# Substitutions in a minibinder against a Coriobacteriia LexA family protein

Target, a LexA family protein from Coriobacteriia: METIEEAIRRLIKDEYGSVPKFAKAINLPASSIYSSLDRGIANTRTELSDRIYRALNIDWETAKLGDDYKCLKLKASAPNSAMTEVPLYGSIAAGIPIEMVEVEDTKPIPNEVHTRYPEAFLLKVEGESMNKSLPNGCYALVDPCSTVERDGMPYAVCINGFNATIKRVRKLNNGFVLEPDSDDPTYEPKVFNFNDPDTMSVTVIGRVVYYVLPTDWEF

Starting binder: MKFKSIEEVEEYAKENQEELEKKYGKDIRFSADDDMFYFSVKDNILRIYKYTGDDDYPSAELVEKIKLD

The predicted pose of the binder on its target:
């Protein structure tokens, strides 16, 4: 017969993979969760046990009554999940389906952001060319698109099939201006005038709509 | 792809011109002497670019432009 603590451990494993990942997802110390499960959930502060129940979408009144613990987790997890995992890519290139690109990792973003941009993915920002807007080492959330609808906004673009870079993009009549956004003045805008047939191609990948910092970020 | 010289790229481009014109905008990379190069074919012209940038700010310069006939 499975105890409520055993059921909680199983649900954490099934939905989050581990107690440390679950603890991170709900912004609690893993030690607090281990202690609650070791001492028994009934012996835990009500505020802490309620956070665990909400995160796992557990109806604690059903659990308290001792009937069929298998029913504790029949609901969709969306109301108790604050975060959604999205793929993180170190690099991407034009003309390669995103499904074929090696995913470097996954990272959580707020559910509210993912609902607004359900196809968005994270791209690691390397370098200082955008450091006024996107710090070196951050993860930029890119919403896929093929056009520059928001002139002057940061976009992920590929030049000549090179790996994607993020720059502020302004449209020309037949071309683009890629603008850095940096406190280093040695970064200069680059103009791509497609009336010149020797101009390198530029492919728009998507618009930057959000960013997150790594959990080990150092100022 | 790996080519030993620009002449090999030109020969390949002439032999595969129709296919390469369809792939314009998805430039084909090759390496030579530890440098990275790209090429494209459009309107019967082969263009070869040498990579000069980095992942933060990609850049290249046109080093050869050859009419394919």
């Amino acid at each position: 017969m499975e105890t409520i603590e055993e059921a909680i451990r199983r649900l954490i494993k099934d939905e989050y993979g581990s107690v440390p990942k679950f603890a991170k997802a709900i912004n609690l110390p893993a030690s607090s969760i281990y202690s609650s499960l070791d001492r028994g959930i009934a012996n835990t502060r009500t505020e802490l046990s309620d956070r665990i129940y909400r995160a796992l979408n557990i109806d604690w009144e059903t659990a308290k009554l001792g009937d069929d613990y298998k029913c504790l987790k029949l609901k969709a997890s969306a109301p108790n999940s604050a975060m959604t995992e999205v793929p993180l890519y170190g690099s991407i290139a034009a003309g390669i389906p995103i499904e074929m690109v090696e995913v470097e990792d996954t990272k959580p973003i707020p559910n509210e952001v993912h609902t607004r941009y359900p196809e968005a993915f994270l791209l690691k920002v390397e370098g200082e060319s955008m450091n006024k807007s996107l710090p070196n080492g951050c993860y930029a959330l890119v919403d896929p698109c093929s056009t520059v609808e928001r002139d002057g906004m940061p976009y992920a673009v590929c030049i000549n099939g090179f790996n994607a870079t993020i720059k502020r993009v302004r449209k020309l009549n037949n071309g683009f201006v890629l603008e850095p956004d940096s406190d280093d003045p040695t970064y200069e805008p680059k103009v791509f005038n497609f009336n010149d047939p020797d101009t390198m191609s530029v492919t728009v990948i998507g618009r930057v709509v959000y960013y997150v910092l790594p959990t080990d970020w150092e100022f | 792809m790996k080519f030993k010289s620009i002449e090999e790229v030109e020969e390949y481009a002439k032999e595969n011109q129709e296919e390469l014109e369809k792939k314009y905008g998805k430039d084909i990379r090759f390496s030579a002497d530890d440098d990275m190069f790209y090429f494209s074919v459009k309107d019967n012209i082969l263009r070869i670019y040498k990579y000069t940038g980095d992942d933060d700010y990609p850049s290249a310069e046109l080093v050869e432009k050859i009419k394919l006939d």

All structures and outcomes here were predicted by computation, and none was measured in an experiment.

## 1. A60G

A60G made the binder more likely to bind, by the model, and gave the new working design. On the binder's fourth strand, alanine had rested against target F162, whereas glycine only grazed F162 and M200. Binder Y38 gained contact with target G161, so removing the methyl group may have let neighbouring residues settle closer.

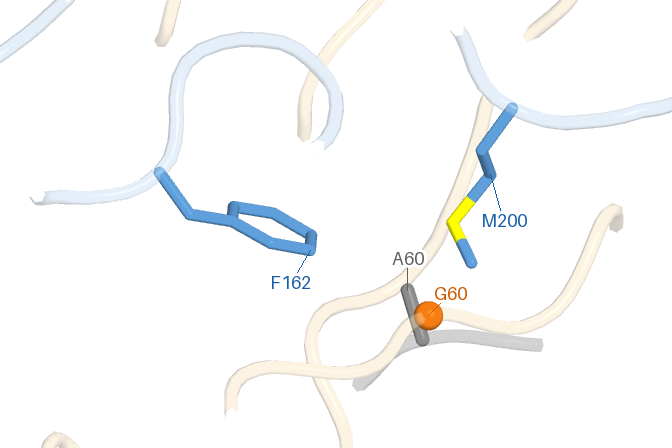
A60G near target F162 and M200, with the old side chain in gray, the new one in orange and target residues in blue. Only one of the repeated predictions is pictured each time, with dashes for its possible hydrogen bonds; the text counts only contacts that most of the models share.

## 2. Y51G

With Y51G, predicted binding became far less likely. The tyrosine, on the third strand, had lain against target F162, and without it the model could not place the binder reliably. Glycine probably left that hydrophobic ring uncovered and may also have loosened the strand.

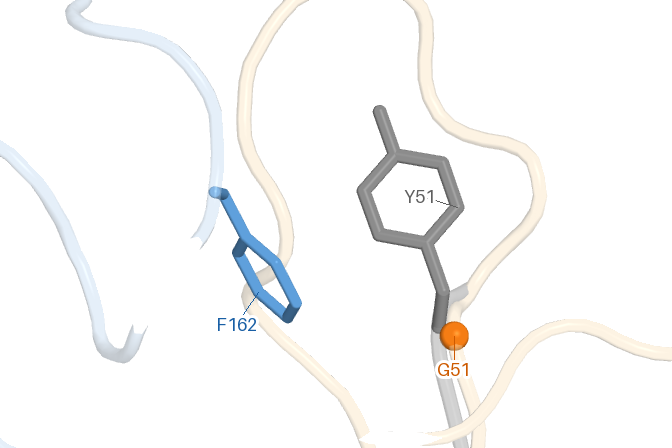
Y51G beside target F162, overlaid on the earlier pose.

## 3. G25L+Y49F+S59T

The model rated G25L+Y49F+S59T far less likely to bind and found no dependable arrangement for the complex. Binder loop residues G25 and S59 had hydrogen-bonded to target T203 and K190, respectively. Y49, on the third strand, had touched target M200 and bonded to the D198 backbone. A crowded loop or the missing tyrosine hydroxyl could have mattered, but the effects could not be separated.

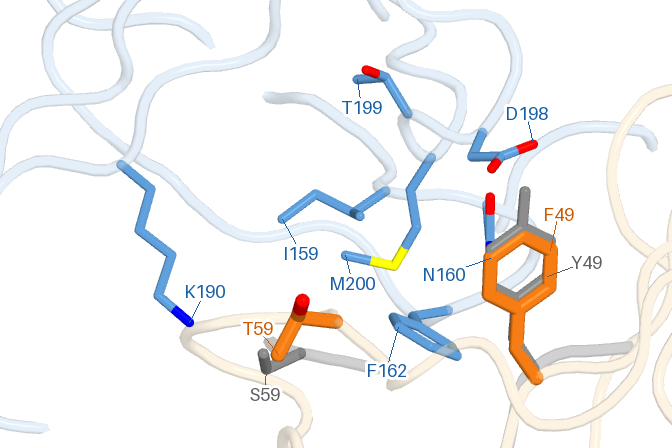
Y49F and S59T near target F162, K190, D198 and M200, overlaid on the earlier pose.

## 4. Y51I

Y51I lowered the modelled likelihood of binding. Isoleucine still reached target F162, but despite some new contacts elsewhere, binder Y38 lost F162, Y57 lost target K167, and D56 lost its backbone bond to target T165. Alongside the glycine result, this suggested that hydrophobic bulk helped at position 51 and that a flat ring fitted better than a branched chain.

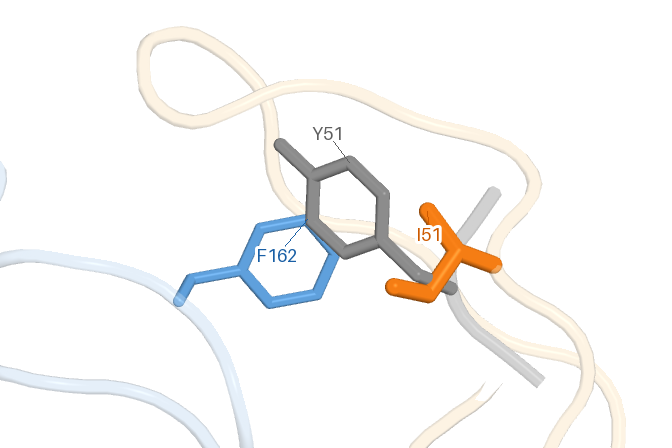
Y51I next to target F162.

## 5. Y57F+P58L+K65Y

Y57F+P58L+K65Y left the binder much less likely to bind in the model, with its position uncertain. In the binder's loop, Y57 had lain against target K167 and K190 and bonded to the L178 and E188 backbones, while P58 had contacted target F162 and T165. K65, on the fourth strand, had formed a salt bridge with target D198. A hydroxyl, a rigid proline and a positive charge disappeared together, so none could be blamed alone.

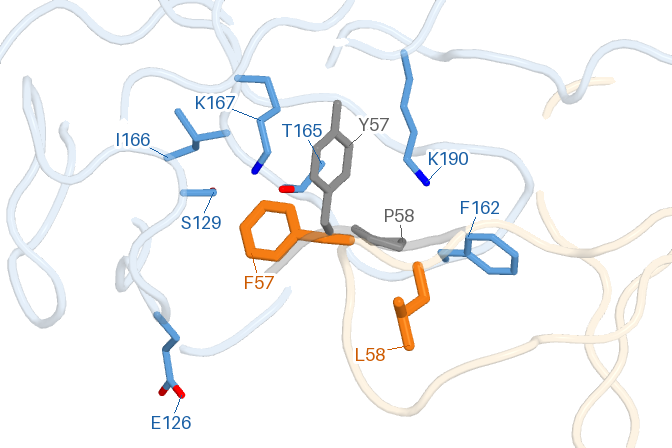
Y57F and P58L near target F162, T165, K167 and K190, overlaid on the earlier pose.

## 6. D56E

The D56E design was less likely to bind, by the model. This loop aspartate had nestled against the target's E126–S129 loop, hydrogen-bonding to the E128 and S129 backbones and the S129 and Y187 side chains. Glutamate kept those bonds but lost the salt bridge to target K167, and binder Y38 lost target G161. The longer side chain may have fitted this polar pocket less well.

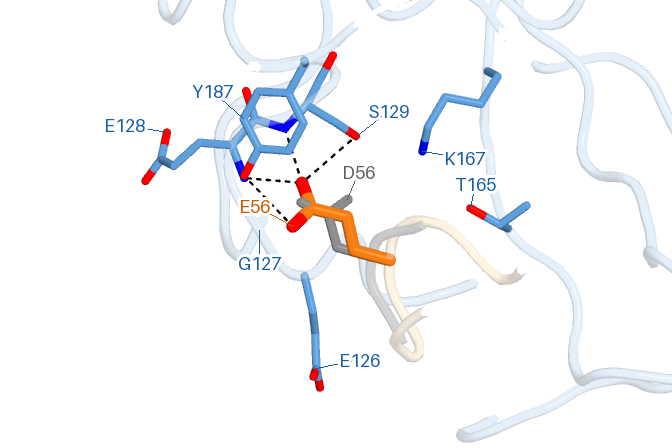
D56E among target E126–S129, K167 and Y187.

## 7. R47Y

Binding was predicted to be far less likely after R47Y. From the third strand, arginine had contacted target P197, bonded to its backbone and formed a salt bridge with D198. The variant could not be positioned with confidence, plausibly because neutral tyrosine could not replace that charge pairing.

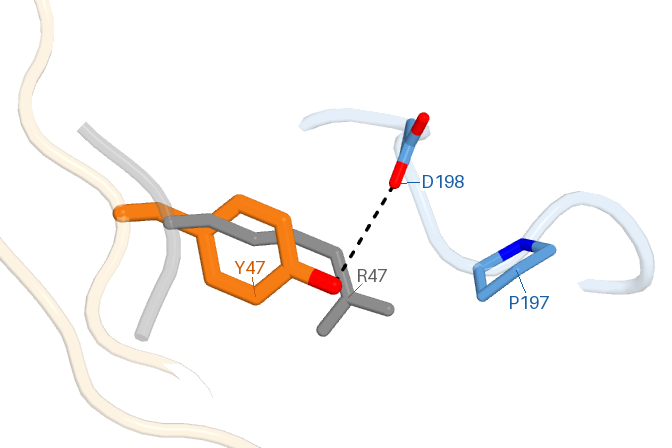
R47Y beside target P197 and D198.

## 8. Y38S

Y38S raised the modelled likelihood of binding and was carried into the working design. On the second strand, tyrosine had leaned on target G161 and F162. Serine still touched F162 and added hydrogen bonds to the backbone and side chain of target N160. Binder R29 and M36 now met F162, although P58 no longer did, and D27 bonded to target S201. A small polar residue apparently suited this target loop while leaving room for its neighbours.

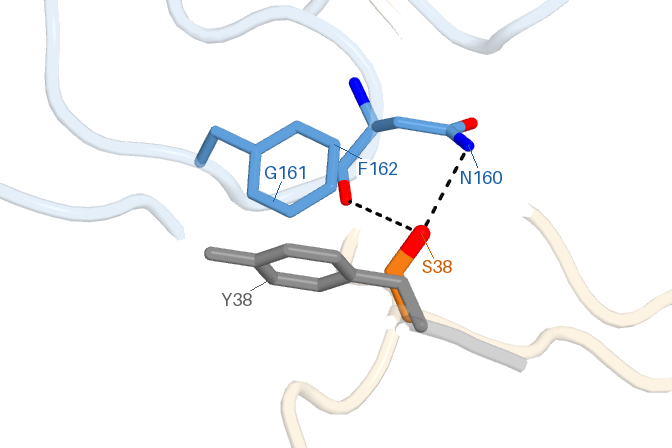
Y38S against target N160, G161 and F162.

## 9. Y49E

The model judged Y49E far less likely to bind and gave it no reliable placement. Tyrosine had covered target N160 and M200 and bonded to the D198 backbone. Glutamate removed the aromatic surface and probably brought an unwelcome negative charge near D198.

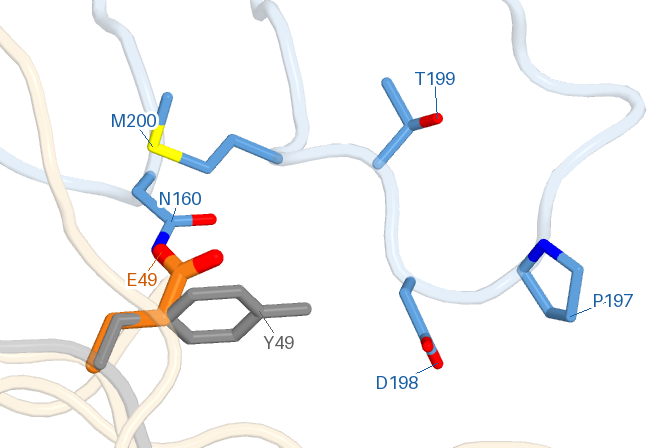
Y49E near target N160, D198 and M200, overlaid on the earlier pose.

## 10. Y49E+D56E+P58V

Y49E+D56E+P58V was much less likely to bind, by the model, and its docking was unresolved. It altered the binder's ring against target M200, its aspartate in the S129 pocket and its proline against T165. Each glutamate had already been unfavorable alone, Y49E severely so, which left the effect of valine unknown.

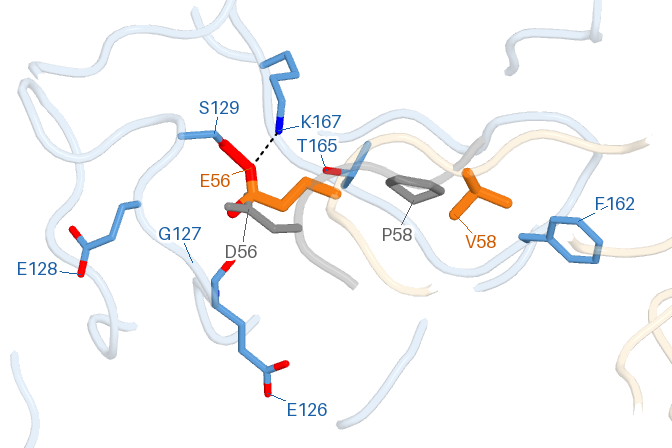
D56E and P58V near target S129, F162, T165 and K167.

## 11. D56G

D56G sharply reduced the predicted chance of binding. Glycine kept the backbone bonds to target T165 and K167, but the salt bridge and all contact with the E126–S129 loop and Y187 vanished. Binder G25 and Y57 also lost bonds to target T203 and L178, respectively. Since glutamate had cost less, the carboxylate's hydrogen bonds were probably central here.

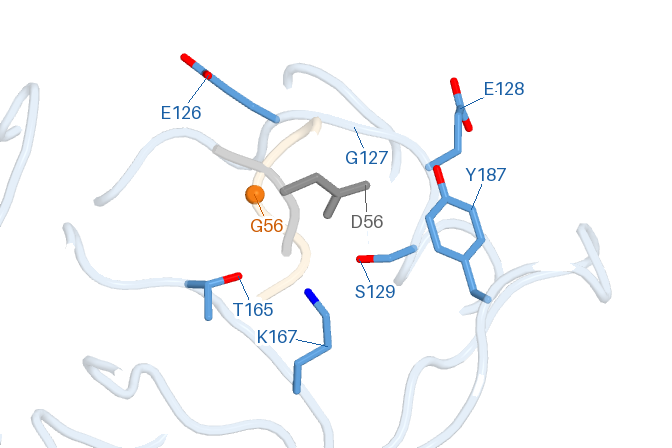
D56G facing target E126–S129, K167 and Y187.

## 12. Y57K

Y57K left the binder about as likely to bind, by the model, and was not kept. Lysine touched target Y187 in place of tyrosine's contacts with K167, L178, E188 and K190. Binder D56 lost its K167 salt bridge and T165 backbone bond, while D55 picked up a bond to T165 and P58 reached target I159. The loop seemed able to compensate, which also suggested that the lost salt bridge did not by itself explain D56E.

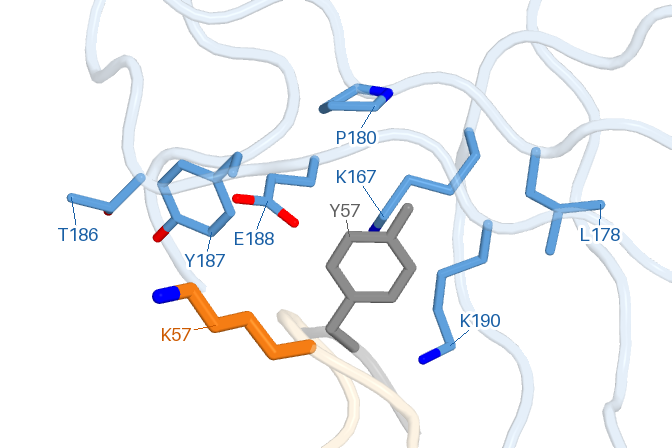
Y57K among target K167, L178, Y187, E188 and K190.

## 13. R47A+P58S+L62F

The modelled prospect of binding fell steeply with R47A+P58S+L62F, and no trustworthy complex emerged. Binder R47 had engaged target P197 and D198, P58 had rested on T165, and L62, on the fourth strand, had touched D198. Losing the arginine was a plausible cause given R47Y, but its share was not isolated.

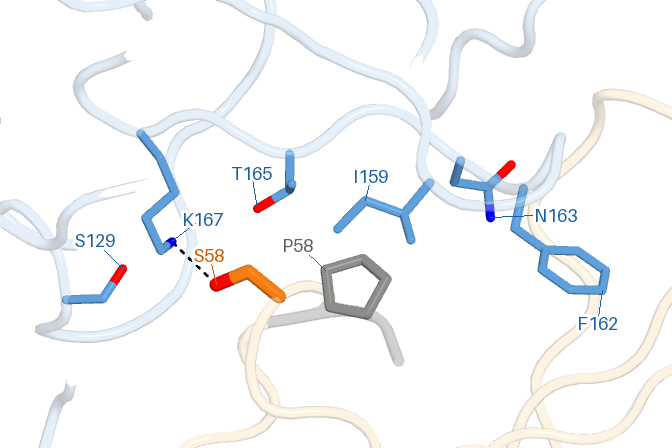
P58S near target I159, F162 and T165.

## 14. D27N+Y49W+S59D

D27N+Y49W+S59D was more likely to bind, by the model, and became the working design. In a binder loop, N27 kept aspartate's contacts with target N160 and S201 and added a hydrogen bond to N160, while binder S38 lost its bond to that side chain. W49 still covered target N160 and M200 but lacked tyrosine's bond to the D198 backbone. D59 replaced serine's hydrogen bond to target K190 with a salt bridge, and binder G25 gained a bond to S201. Charge pairing and a broader ring could both have helped, though no substitution was tested alone.

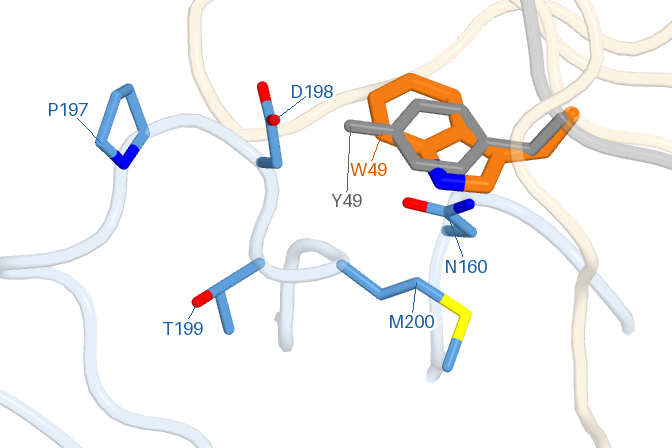
Y49W beside target N160, D198 and M200.

## 15. P58T

With P58T, the model found binding less likely. Proline had sat against target T165, whereas threonine met I159 and F192 and made a backbone bond to K190. The binder shifted, bringing Y57 against target I159 and F162 but breaking the bonds from G25 to target S201 and T203 and from N27 to S201. Proline's rigidity may have held the loop in a shape that allowed these distant contacts.

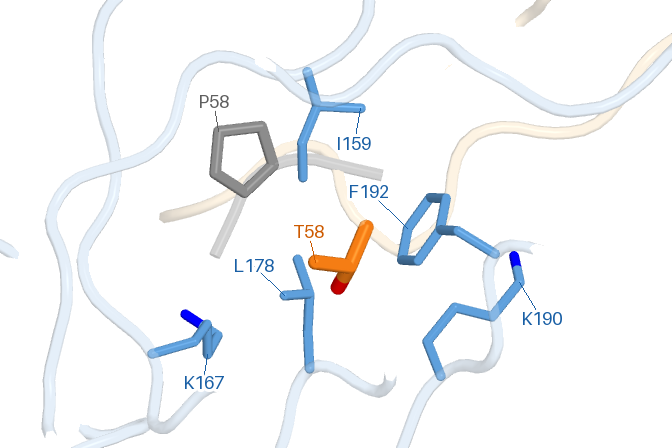
P58T near target I159, K190 and F192, with the previous binder overlaid on the new pose.

## What the predictions favored

The best design was design 14, carrying D27N+Y38S+Y49W+S59D+A60G. It had a confidently predicted interface and was far more likely to bind than the starting binder, by the model.

Final binder: MKFKSIEEVEEYAKENQEELEKKYGKNIRFSADDDMFSFSVKDNILRIWKYTGDDDYPDGELVEKIKLD

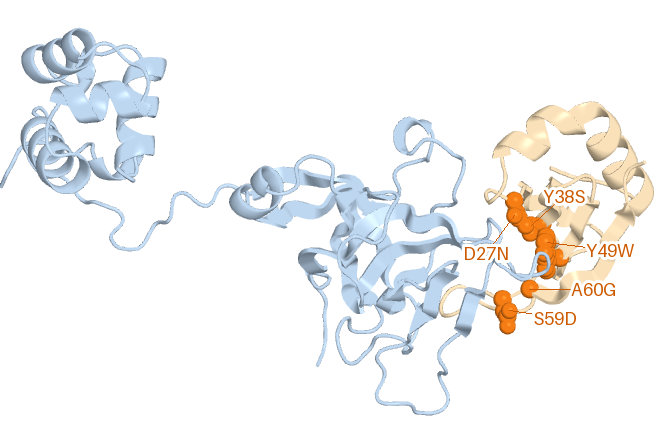
The final complex, with the target in pale blue, the binder in pale orange and side chains that differ from the start as orange spheres.

The predictions favored aspartate at binder position 56 for the pocket formed by target E126–S129, K167 and Y187, and arginine at 47 for target P197 and D198. They favored aromatic rings at 51, against target F162, and at 49, against N160 and M200. Near the target's N160–F162 loop, small residues did better, with serine at 38 and glycine at 60. Proline was preferred to threonine at 58, while 57 tolerated lysine as well as tyrosine. N27 by target N160 and D59 opposite K190 were supported only in combination with W49.

The changes to avoid, by the model, were removing or lengthening the D56 side chain, replacing R47 with neutral tyrosine, giving up the ring at 51, and placing an acid at 49 near target D198.